The target is the Rieske 2Fe-2S domain-containing protein from Rhabdothermincola.

Target sequence: MGWTPVARSETVEPGAVVEITLDGREVVLWRGRSGVICVMDARCPHQWSPLGAEGRVDGDELVCTAHFWRFDREGCGTKVTVLGRRDPKADIRVHPSRERDGVVEVLLGTAQLEGPPQAEGGVAR
Starting binder design: QRISRREFRRVDRRMSRDIERFRRRLLRAAARRRAAGLPPAGADGLGEEHQDDADEFYRMLLNRELFVDDFLAQ

In silico complex, binder last:
């Protein structure tokens, strides 16, 4: 188990949402205004909307446009209401990732070692 | 470089006015629901008949945020 190269950094431009399959799991790679790579499950936890098609990057959040839930880089889910209040929602799983020498790498092996997932990256709470 | 600061301000002001007009319409719909004795639905207190409108409002918000981002990035 270790860091697995999954994409060249140049393919994930700021504002891009790129869907790939990683060890039988669908994930999305994206980066926002900060330029920091983020890797999440490809399905919105709300109603399983495909974020490769329905996700849009706004600032440093990924927005699921099915019902406009937002996920920050730690996977914390929120929704901004009509009155501007930011309400907490369910979190999305974030996979450890990094960039080295122009390559996006993801840390494999965490989901299979402890049985059914009870906590994920940003959702360990 | 596609638009001037003057053009940006004009478009941003129009988007903001449209968003606020739409917001007020949604808030009135939620108030009518409460006055009718219906329970609040969803985070916004809107009934199922207004969910398409709520989605459009959120899309307007996102579109304006992206418009601002694009201008700042040019």
């Amino acid at each position: 188990m270790g860091w697995t190269p999954v994409a060249r950094s140049e393919t994930v431009e700021p504002g891009a949402v790129v869907e790939i399959t990683l060890d039988g799991r669908e994930v999305v790679l994206w980066r926002g205004r900060s330029g920091v790579i983020c890797v999440m499950d490809a399905r919105c936890p709300h109603q399983w909307s495909p974020l490769g098609a329905e996700g849009r990057v706004d600032g440093d959040e990924l927005v699921c446009t099915a019902h406009f839930w937002r996920f920050d880089r730690e996977g914390c889910g929120t929704k901004v209401t009509v009155l501007g209040r930011r309400d907490p929602k369910a979190d999305i799983r974030v996979h450890p990732s990094r960039e080295r020498d122009g390559v996006v790498e993801v840390l494999l092996g965490t989901a299979q070692l402890e049985g059914p997932p009870q906590a994920e990256g940003g959702v360990a709470r | 470089q596609r638009i001037s600061r003057r053009e940006f301000r004009r478009v941003d002001r129009r988007m903001s006015r449209d968003i606020e007009r739409f917001r007020r319409r949604l808030l009135r719909a939620a108030a009518r629901r409460r006055a009718a004795g219906l329970p609040p639905a969803g985070a916004d207190g809107l009934g199922e008949e207004h969910q398409d409108d709520a989605d459009e409002f959120y899309r307007m918000l996102l579109n304006r945020e992206l418009f601002v981002d694009d201008f700042l990035a040019q």

Every structure and every outcome below is computed by a structural model; the effects are likely, but none has been verified by measurement.

## Round 1: Y58D

The first substitution is made on helix 2 of the starting design, which is the best design so far. Y58D is computed to be neutral, so the starting design is kept. Y58 of the binder lies against F68, K79, T81 and V82 of the target, while D58 keeps only the contact with F68. Nearby, the binder's D55 now rests on the target's H67 and forms a salt bridge with K79. This new charge pairing may offset the lost packing.

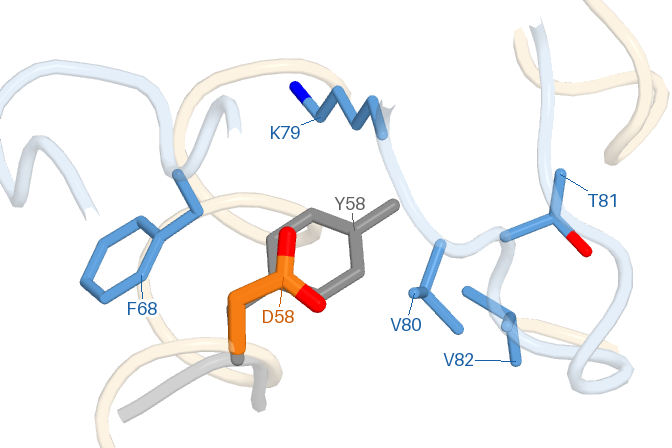
Y58D, with the old side chain in gray, the new one in orange and the target's F68, K79, V80, T81 and V82 in blue. Each close-up shows one of several predicted models, with close polar atoms joined by dashes; some don't hold up in repeat predictions, and the text doesn't count them.

## Round 2: E65V

This substitution, also on helix 2, replaces an acidic side chain with a small greasy one. E65V is a poorer predicted binder, and the starting design stays the best so far. E65 has mixed surroundings: it sits against the target's D58, which carries the same negative charge, but also forms a salt bridge with the target's R70. The model finds no settled position for V65. A likely reason for the setback is that valine, being uncharged, cannot replace the salt bridge.

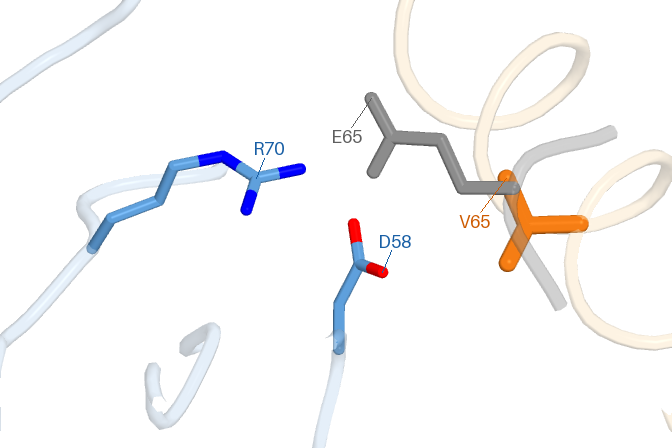
E65V beside D58 and R70 of the target.

## Round 3: D55M

Here an acidic residue of helix 2 becomes a longer, nonpolar one. D55M comes out level in the prediction and is not carried forward. D55 makes only slight contact with the target's A66 and F68, whereas M55 rests firmly against H67 and F68. Elsewhere, the binder's D44 loses its contact with the target's T81. The gain and the loss may roughly cancel.

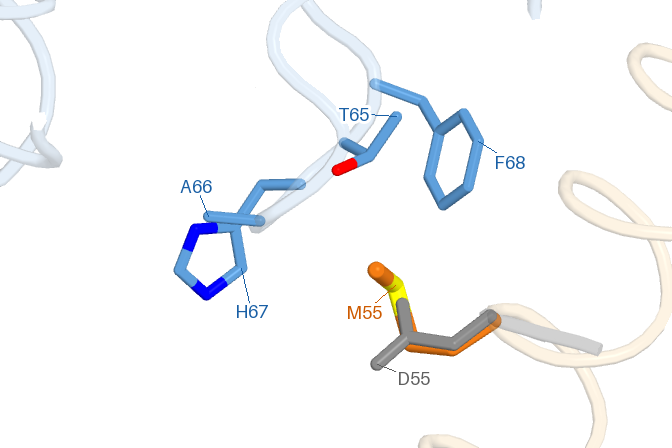
D55M beside T65, A66, H67 and F68 of the target.

## Round 4: R59I

R59I puts a branched, nonpolar side chain in place of a long, charged one on helix 2. It is computed to be strongly unfavorable, and the starting design is kept again. R59 lies along the target's F68, but I59 has no reliable placement in the model. The shorter isoleucine probably cannot replace the arginine's reach across this aromatic residue.

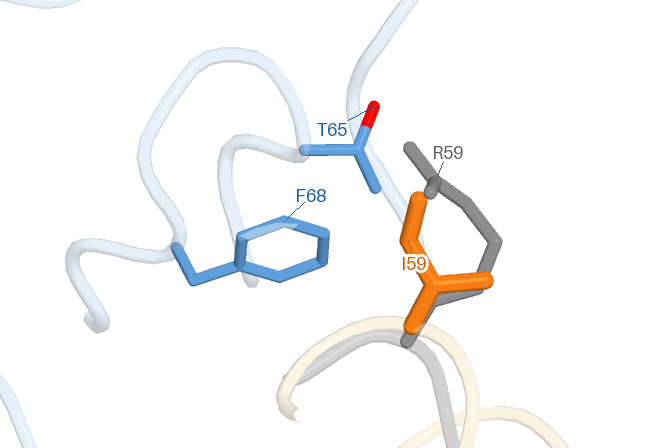
R59I beside T65 and F68 of the target.

## Round 5: A54L/E65R

Two substitutions on helix 2 are made together: A54L and E65R. The pair is a better predicted binder and becomes the best design so far. A54 has no lasting contact with the target, and L54 only grazes V82. At position 65 the change is larger: R65 still lies against the target's D58, but now forms a salt bridge with it. In addition, the side chains of Y58 and R59 gain hydrogen bonds to the backbone of the target's V80 and T65, while L26 and Y58 lose packing against V82. Replacing like charges with opposite ones at D58 plausibly helps, though this round cannot separate E65R from A54L.

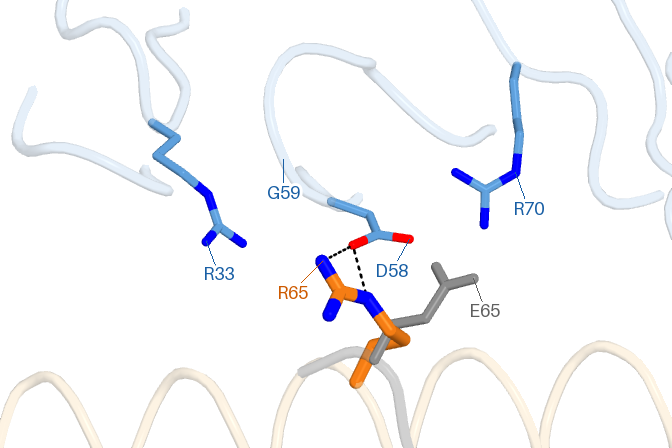
E65R beside R33, D58, G59 and R70 of the target.

## Round 6: L27F

On helix 1, L27F exchanges a leucine for a bulkier aromatic residue. It falls far behind in the prediction, so the design carrying A54L/E65R is retained. L27 nestles against the target's V82 and L83; F27 holds no steady contact with the target. The side chain of R23 also loses its hydrogen bond to the backbone of V82, and new packing of the binder's A43 on T81 does not make up for it. Phenylalanine may simply be too large here.

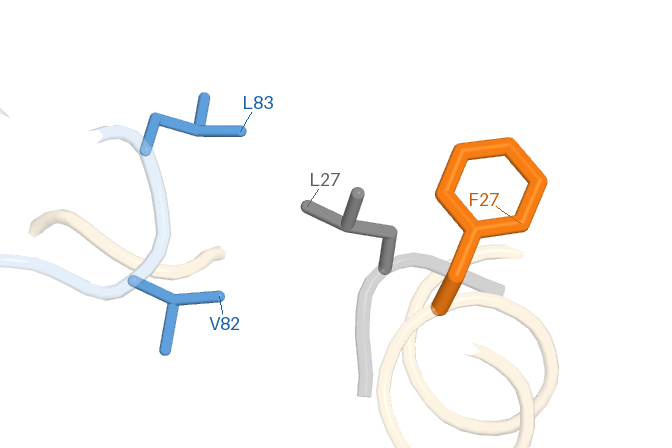
L27F beside V82 and L83 of the target.

## Round 7: L27K

The same position now receives a long, positively charged side chain. L27K is a poorer predicted binder, and the best design so far is unchanged. K27 keeps contact with the target's L83 but gives up V82. A charged side chain is likely a poor match for these two greasy neighbors.

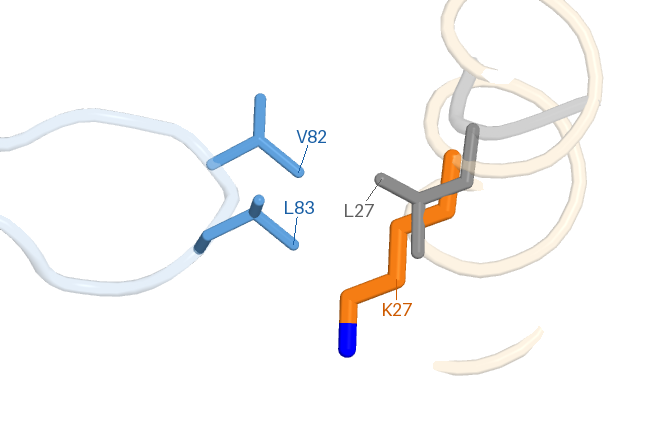
L27K beside V82 and L83 of the target.

## Round 8: D44V

D44V replaces an acidic loop residue with a nonpolar one. This substitution is computed to be highly unfavorable and is dropped. The side chain of D44 forms a hydrogen bond to the backbone of the target's V82 and also rests on T81 and V82. V44 retains only the packing on V82. A new salt bridge between the binder's D55 and the target's K79 does not rescue the design. Valine's side chain cannot form hydrogen bonds, which probably accounts for much of the loss.

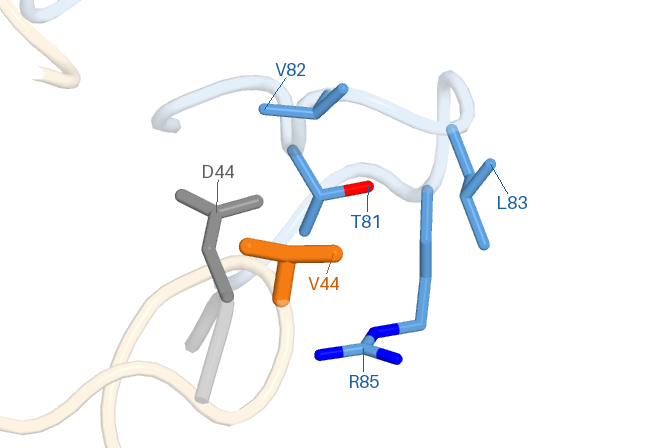
D44V beside T81, V82, L83 and R85 of the target.

## Round 9: R59L

Position 59 on helix 2 is tried again, this time with leucine. R59L comes out behind in the prediction, and R59 stays. In the best design so far, the arginine lies against the target's F68 and its side chain forms a hydrogen bond to the backbone of T65. L59 preserves the first contact and loses the second. Packing on F68 alone therefore seems insufficient, and the missing polar contact is a reasonable explanation.

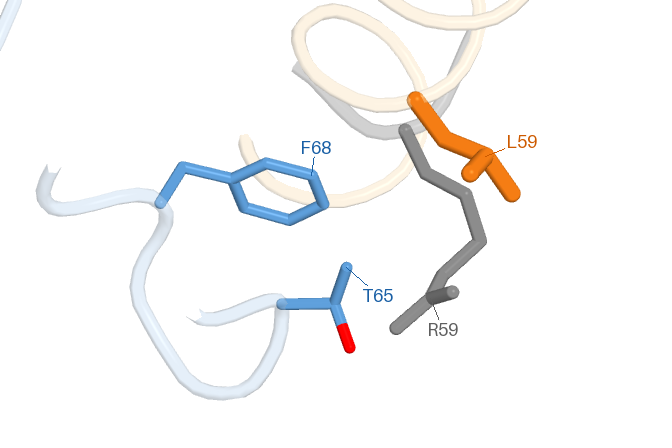
R59L beside T65 and F68 of the target.

## Round 10: D69A

D69A trims an acidic side chain on helix 2 to a small, neutral one. It is a better predicted binder and becomes the best design so far, now carrying A54L, E65R and D69A. D69 forms a salt bridge with the target's R33 but also sits close to the like-charged D58. A69 merely grazes R33. Relief from the repulsion at D58 may outweigh the lost salt bridge.

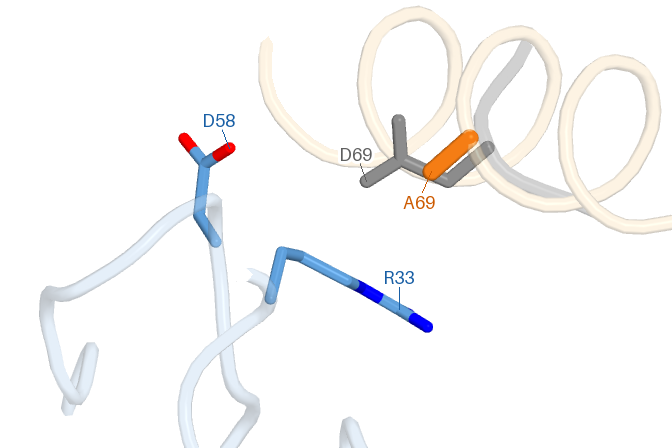
D69A beside R33 and D58 of the target.

## Round 11: A69V

The new alanine is now enlarged to valine. A69V is a poorer predicted binder, so A69 is kept. V69 touches the target's R33 as lightly as A69 does, and the binder's R65 no longer sits near the like-charged R70, which should do no harm. The contacts do not explain the setback.

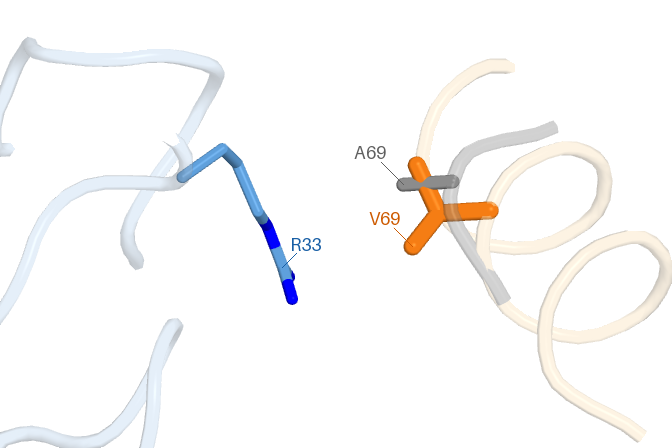
A69V beside R33 of the target.

## Round 12: D70R

D70R reverses the charge of the neighboring residue on helix 2. The prediction shows no real change, and the substitution is not adopted. Neither D70 nor R70 of the binder holds a steady contact with the target, which fits an outcome so insensitive to charge.

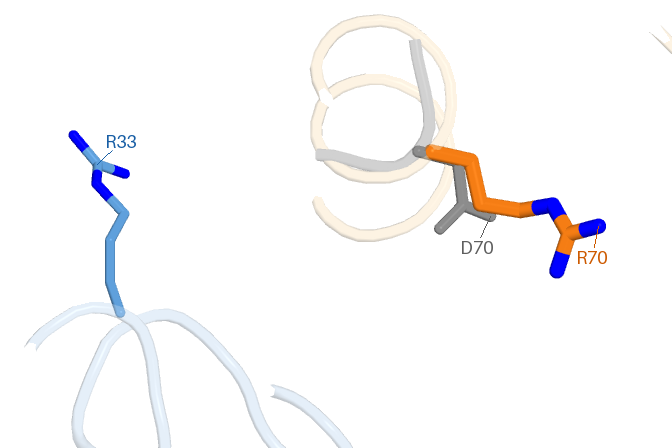
D70R beside R33 of the target.

## Round 13: L54F

At position 54 on helix 2, leucine gives way to a larger aromatic residue. L54F is computed to be strongly unfavorable, and L54 remains. This is surprising from the contacts: L54 only brushes the target's V82, while F54 packs against K79, T81 and V82. D55 also gains a salt bridge with K79, and Y58 exchanges its contact with K79 for one with V80. The listed contacts leave the result unexplained; more packing does not guarantee a better prediction.

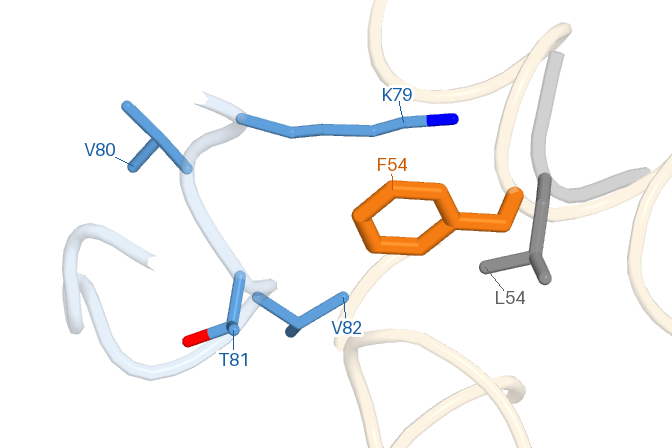
L54F beside K79, V80, T81 and V82 of the target.

## Round 14: L26R/A69G

This round joins L26R on helix 1 with A69G on helix 2. The pair falls far behind in the prediction, and neither substitution is carried forward. L26 lightly touches the target's V82, and A69 lightly touches R33; the model places neither R26 nor G69 with confidence. A charged arginine may suit greasy V82 badly, but the two effects cannot be told apart.

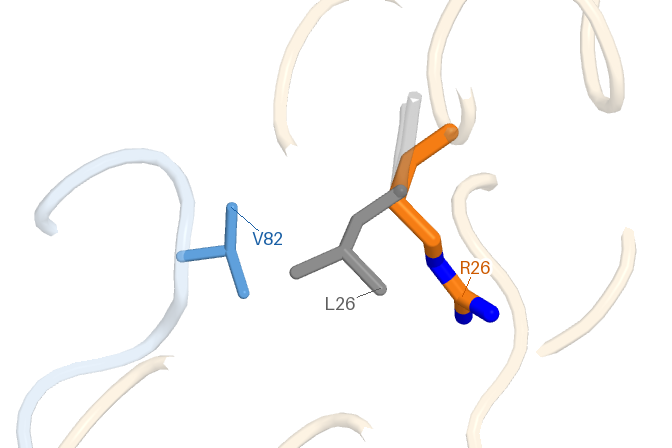
L26R beside V82 of the target.

## Round 15: L27V

Position 27 on helix 1 returns with a slightly smaller nonpolar side chain. L27V is about equal to the best design so far as a predicted binder, and L27 is kept. V27 stays against the target's L83 but loses V82, the same contact pattern as K27. That valine is tolerated where lysine is not suggests that nonpolar character matters here.

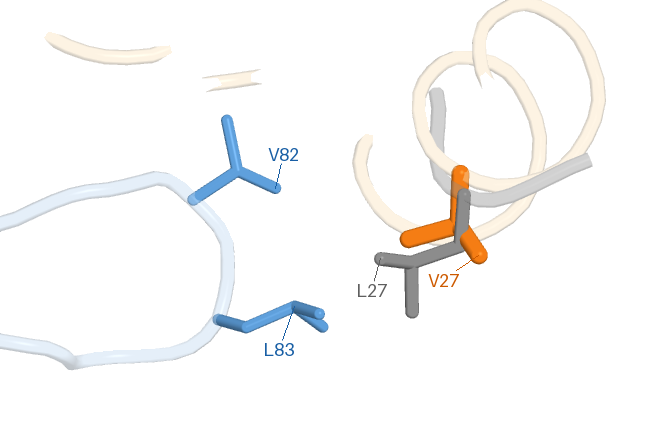
L27V beside V82 and L83 of the target.

## Round 16: A69L

A69L places a still larger nonpolar side chain at position 69 on helix 2. It is a much poorer predicted binder, and A69 stays. L69 trades a light touch on the target's R33 for an equally light one on D58. The side chain of the binder's Q51 gains a hydrogen bond to the target's R125, without rescuing the design. After valine and leucine, the added bulk itself appears unwelcome.

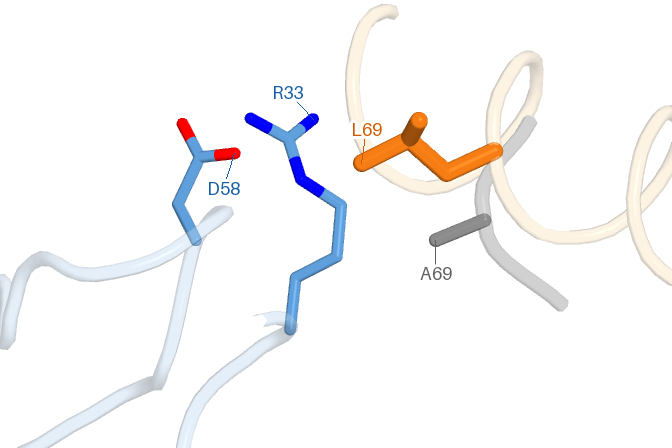
A69L beside R33 and D58 of the target.

## Round 17: R23I

On helix 1, R23I replaces a charged side chain with a nonpolar one. The substitution is computed to be highly unfavorable, leaving the best design so far in place. The side chain of R23 forms a hydrogen bond to the backbone of the target's V82; I23 packs against V82 instead. Isoleucine's side chain cannot form that hydrogen bond, and the greasy contact seems a poor substitute.

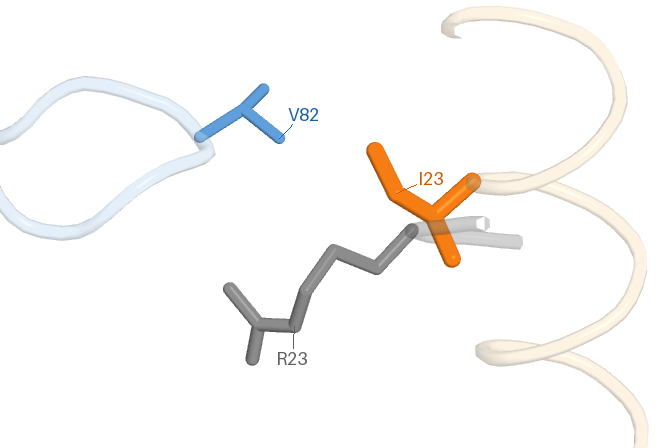
R23I beside V82 of the target.

## Round 18: R59Q/L62Y

Two positions on helix 2 change together: R59Q and L62Y. The combination comes out far behind in the prediction and is rejected. R59 lies against the target's F68, and L62 against R56 and D58. Neither Q59 nor Y62 has a settled position in the model. The loss of both anchors is a plausible cause, but the share of each substitution remains unknown.

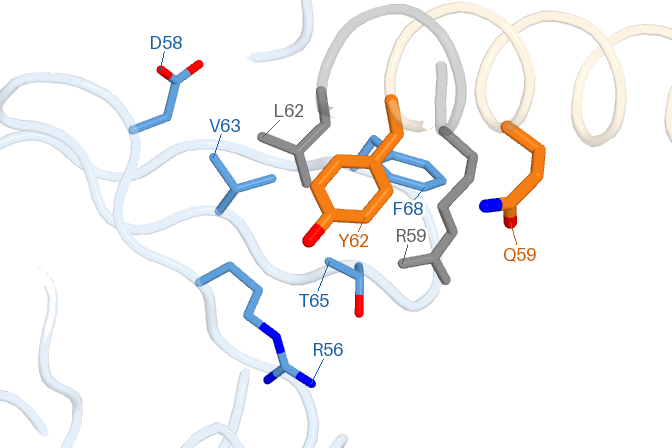
R59Q and L62Y beside R56, D58, V63, T65 and F68 of the target.

## Round 19: Y58H

Position 58 on helix 2 is revisited with a smaller, polar aromatic side chain. Y58H is a better predicted binder and becomes the best design so far. Y58 packs on the target's F68, K79 and T81. H58 keeps F68, gives up the other two, and gains a side-chain hydrogen bond to the backbone of V80. In the loop, the binder's A43 loses its backbone hydrogen bond to R85 and rests on D87 instead. The new hydrogen bond at V80 may more than repay the lost packing.

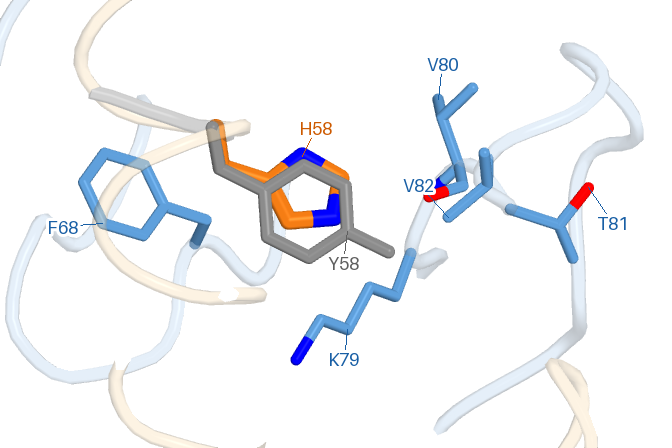
Y58H beside F68, K79, V80, T81 and V82 of the target.

## The final design

The last design adopted is the overall best, and a far better predicted binder than the start. It carries A54L, Y58H, E65R and D69A.

Final binder design: QRISRREFRRVDRRMSRDIERFRRRLLRAAARRRAAGLPPAGADGLGEEHQDDLDEFHRMLLNRRLFVADFLAQ

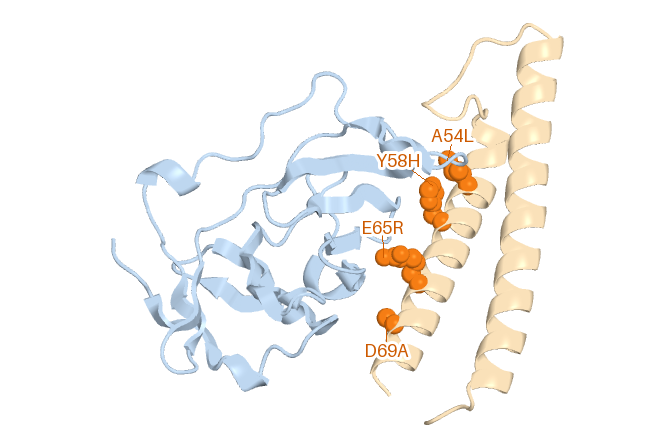
The whole final complex, with the target in pale blue, the binder in pale orange and the side chains that differ from the start as orange spheres.

## What this target wants from a binder

The predictions favor a binder centered on the target's V82. R23 and D44 should keep polar side chains that hydrogen-bond to its backbone; nonpolar replacements at either position are strongly unfavorable. L26, L27 and F57 supply greasy contacts around it. At position 27, leucine or valine serves, while lysine and phenylalanine do not. F57 is never varied, and L26 is tested only alongside another change.

Near the target's F68, arginine is favored at position 59, since isoleucine and leucine both do worse. Position 58 favors histidine, which combines contact with F68 and a hydrogen bond to the backbone of V80.

The target's acidic D58 appears to favor a positive charge opposite it, as with R65, and no negative charge nearby. The case for R65 is tempered because it arrived together with L54. Position 69 favors small alanine over aspartate, valine or leucine; glycine is not tested alone. L62 also lies against D58 and is best left as it is, though its one replacement came paired with another.

Position 54 accepts leucine but not phenylalanine, for reasons the contacts do not show. Positions 55 and 70 tolerate the changes tried. Above all, the predictions advise against giving up hydrogen bonds to the target's backbone for greasy contact, and against judging a substitution by its number of contacts alone.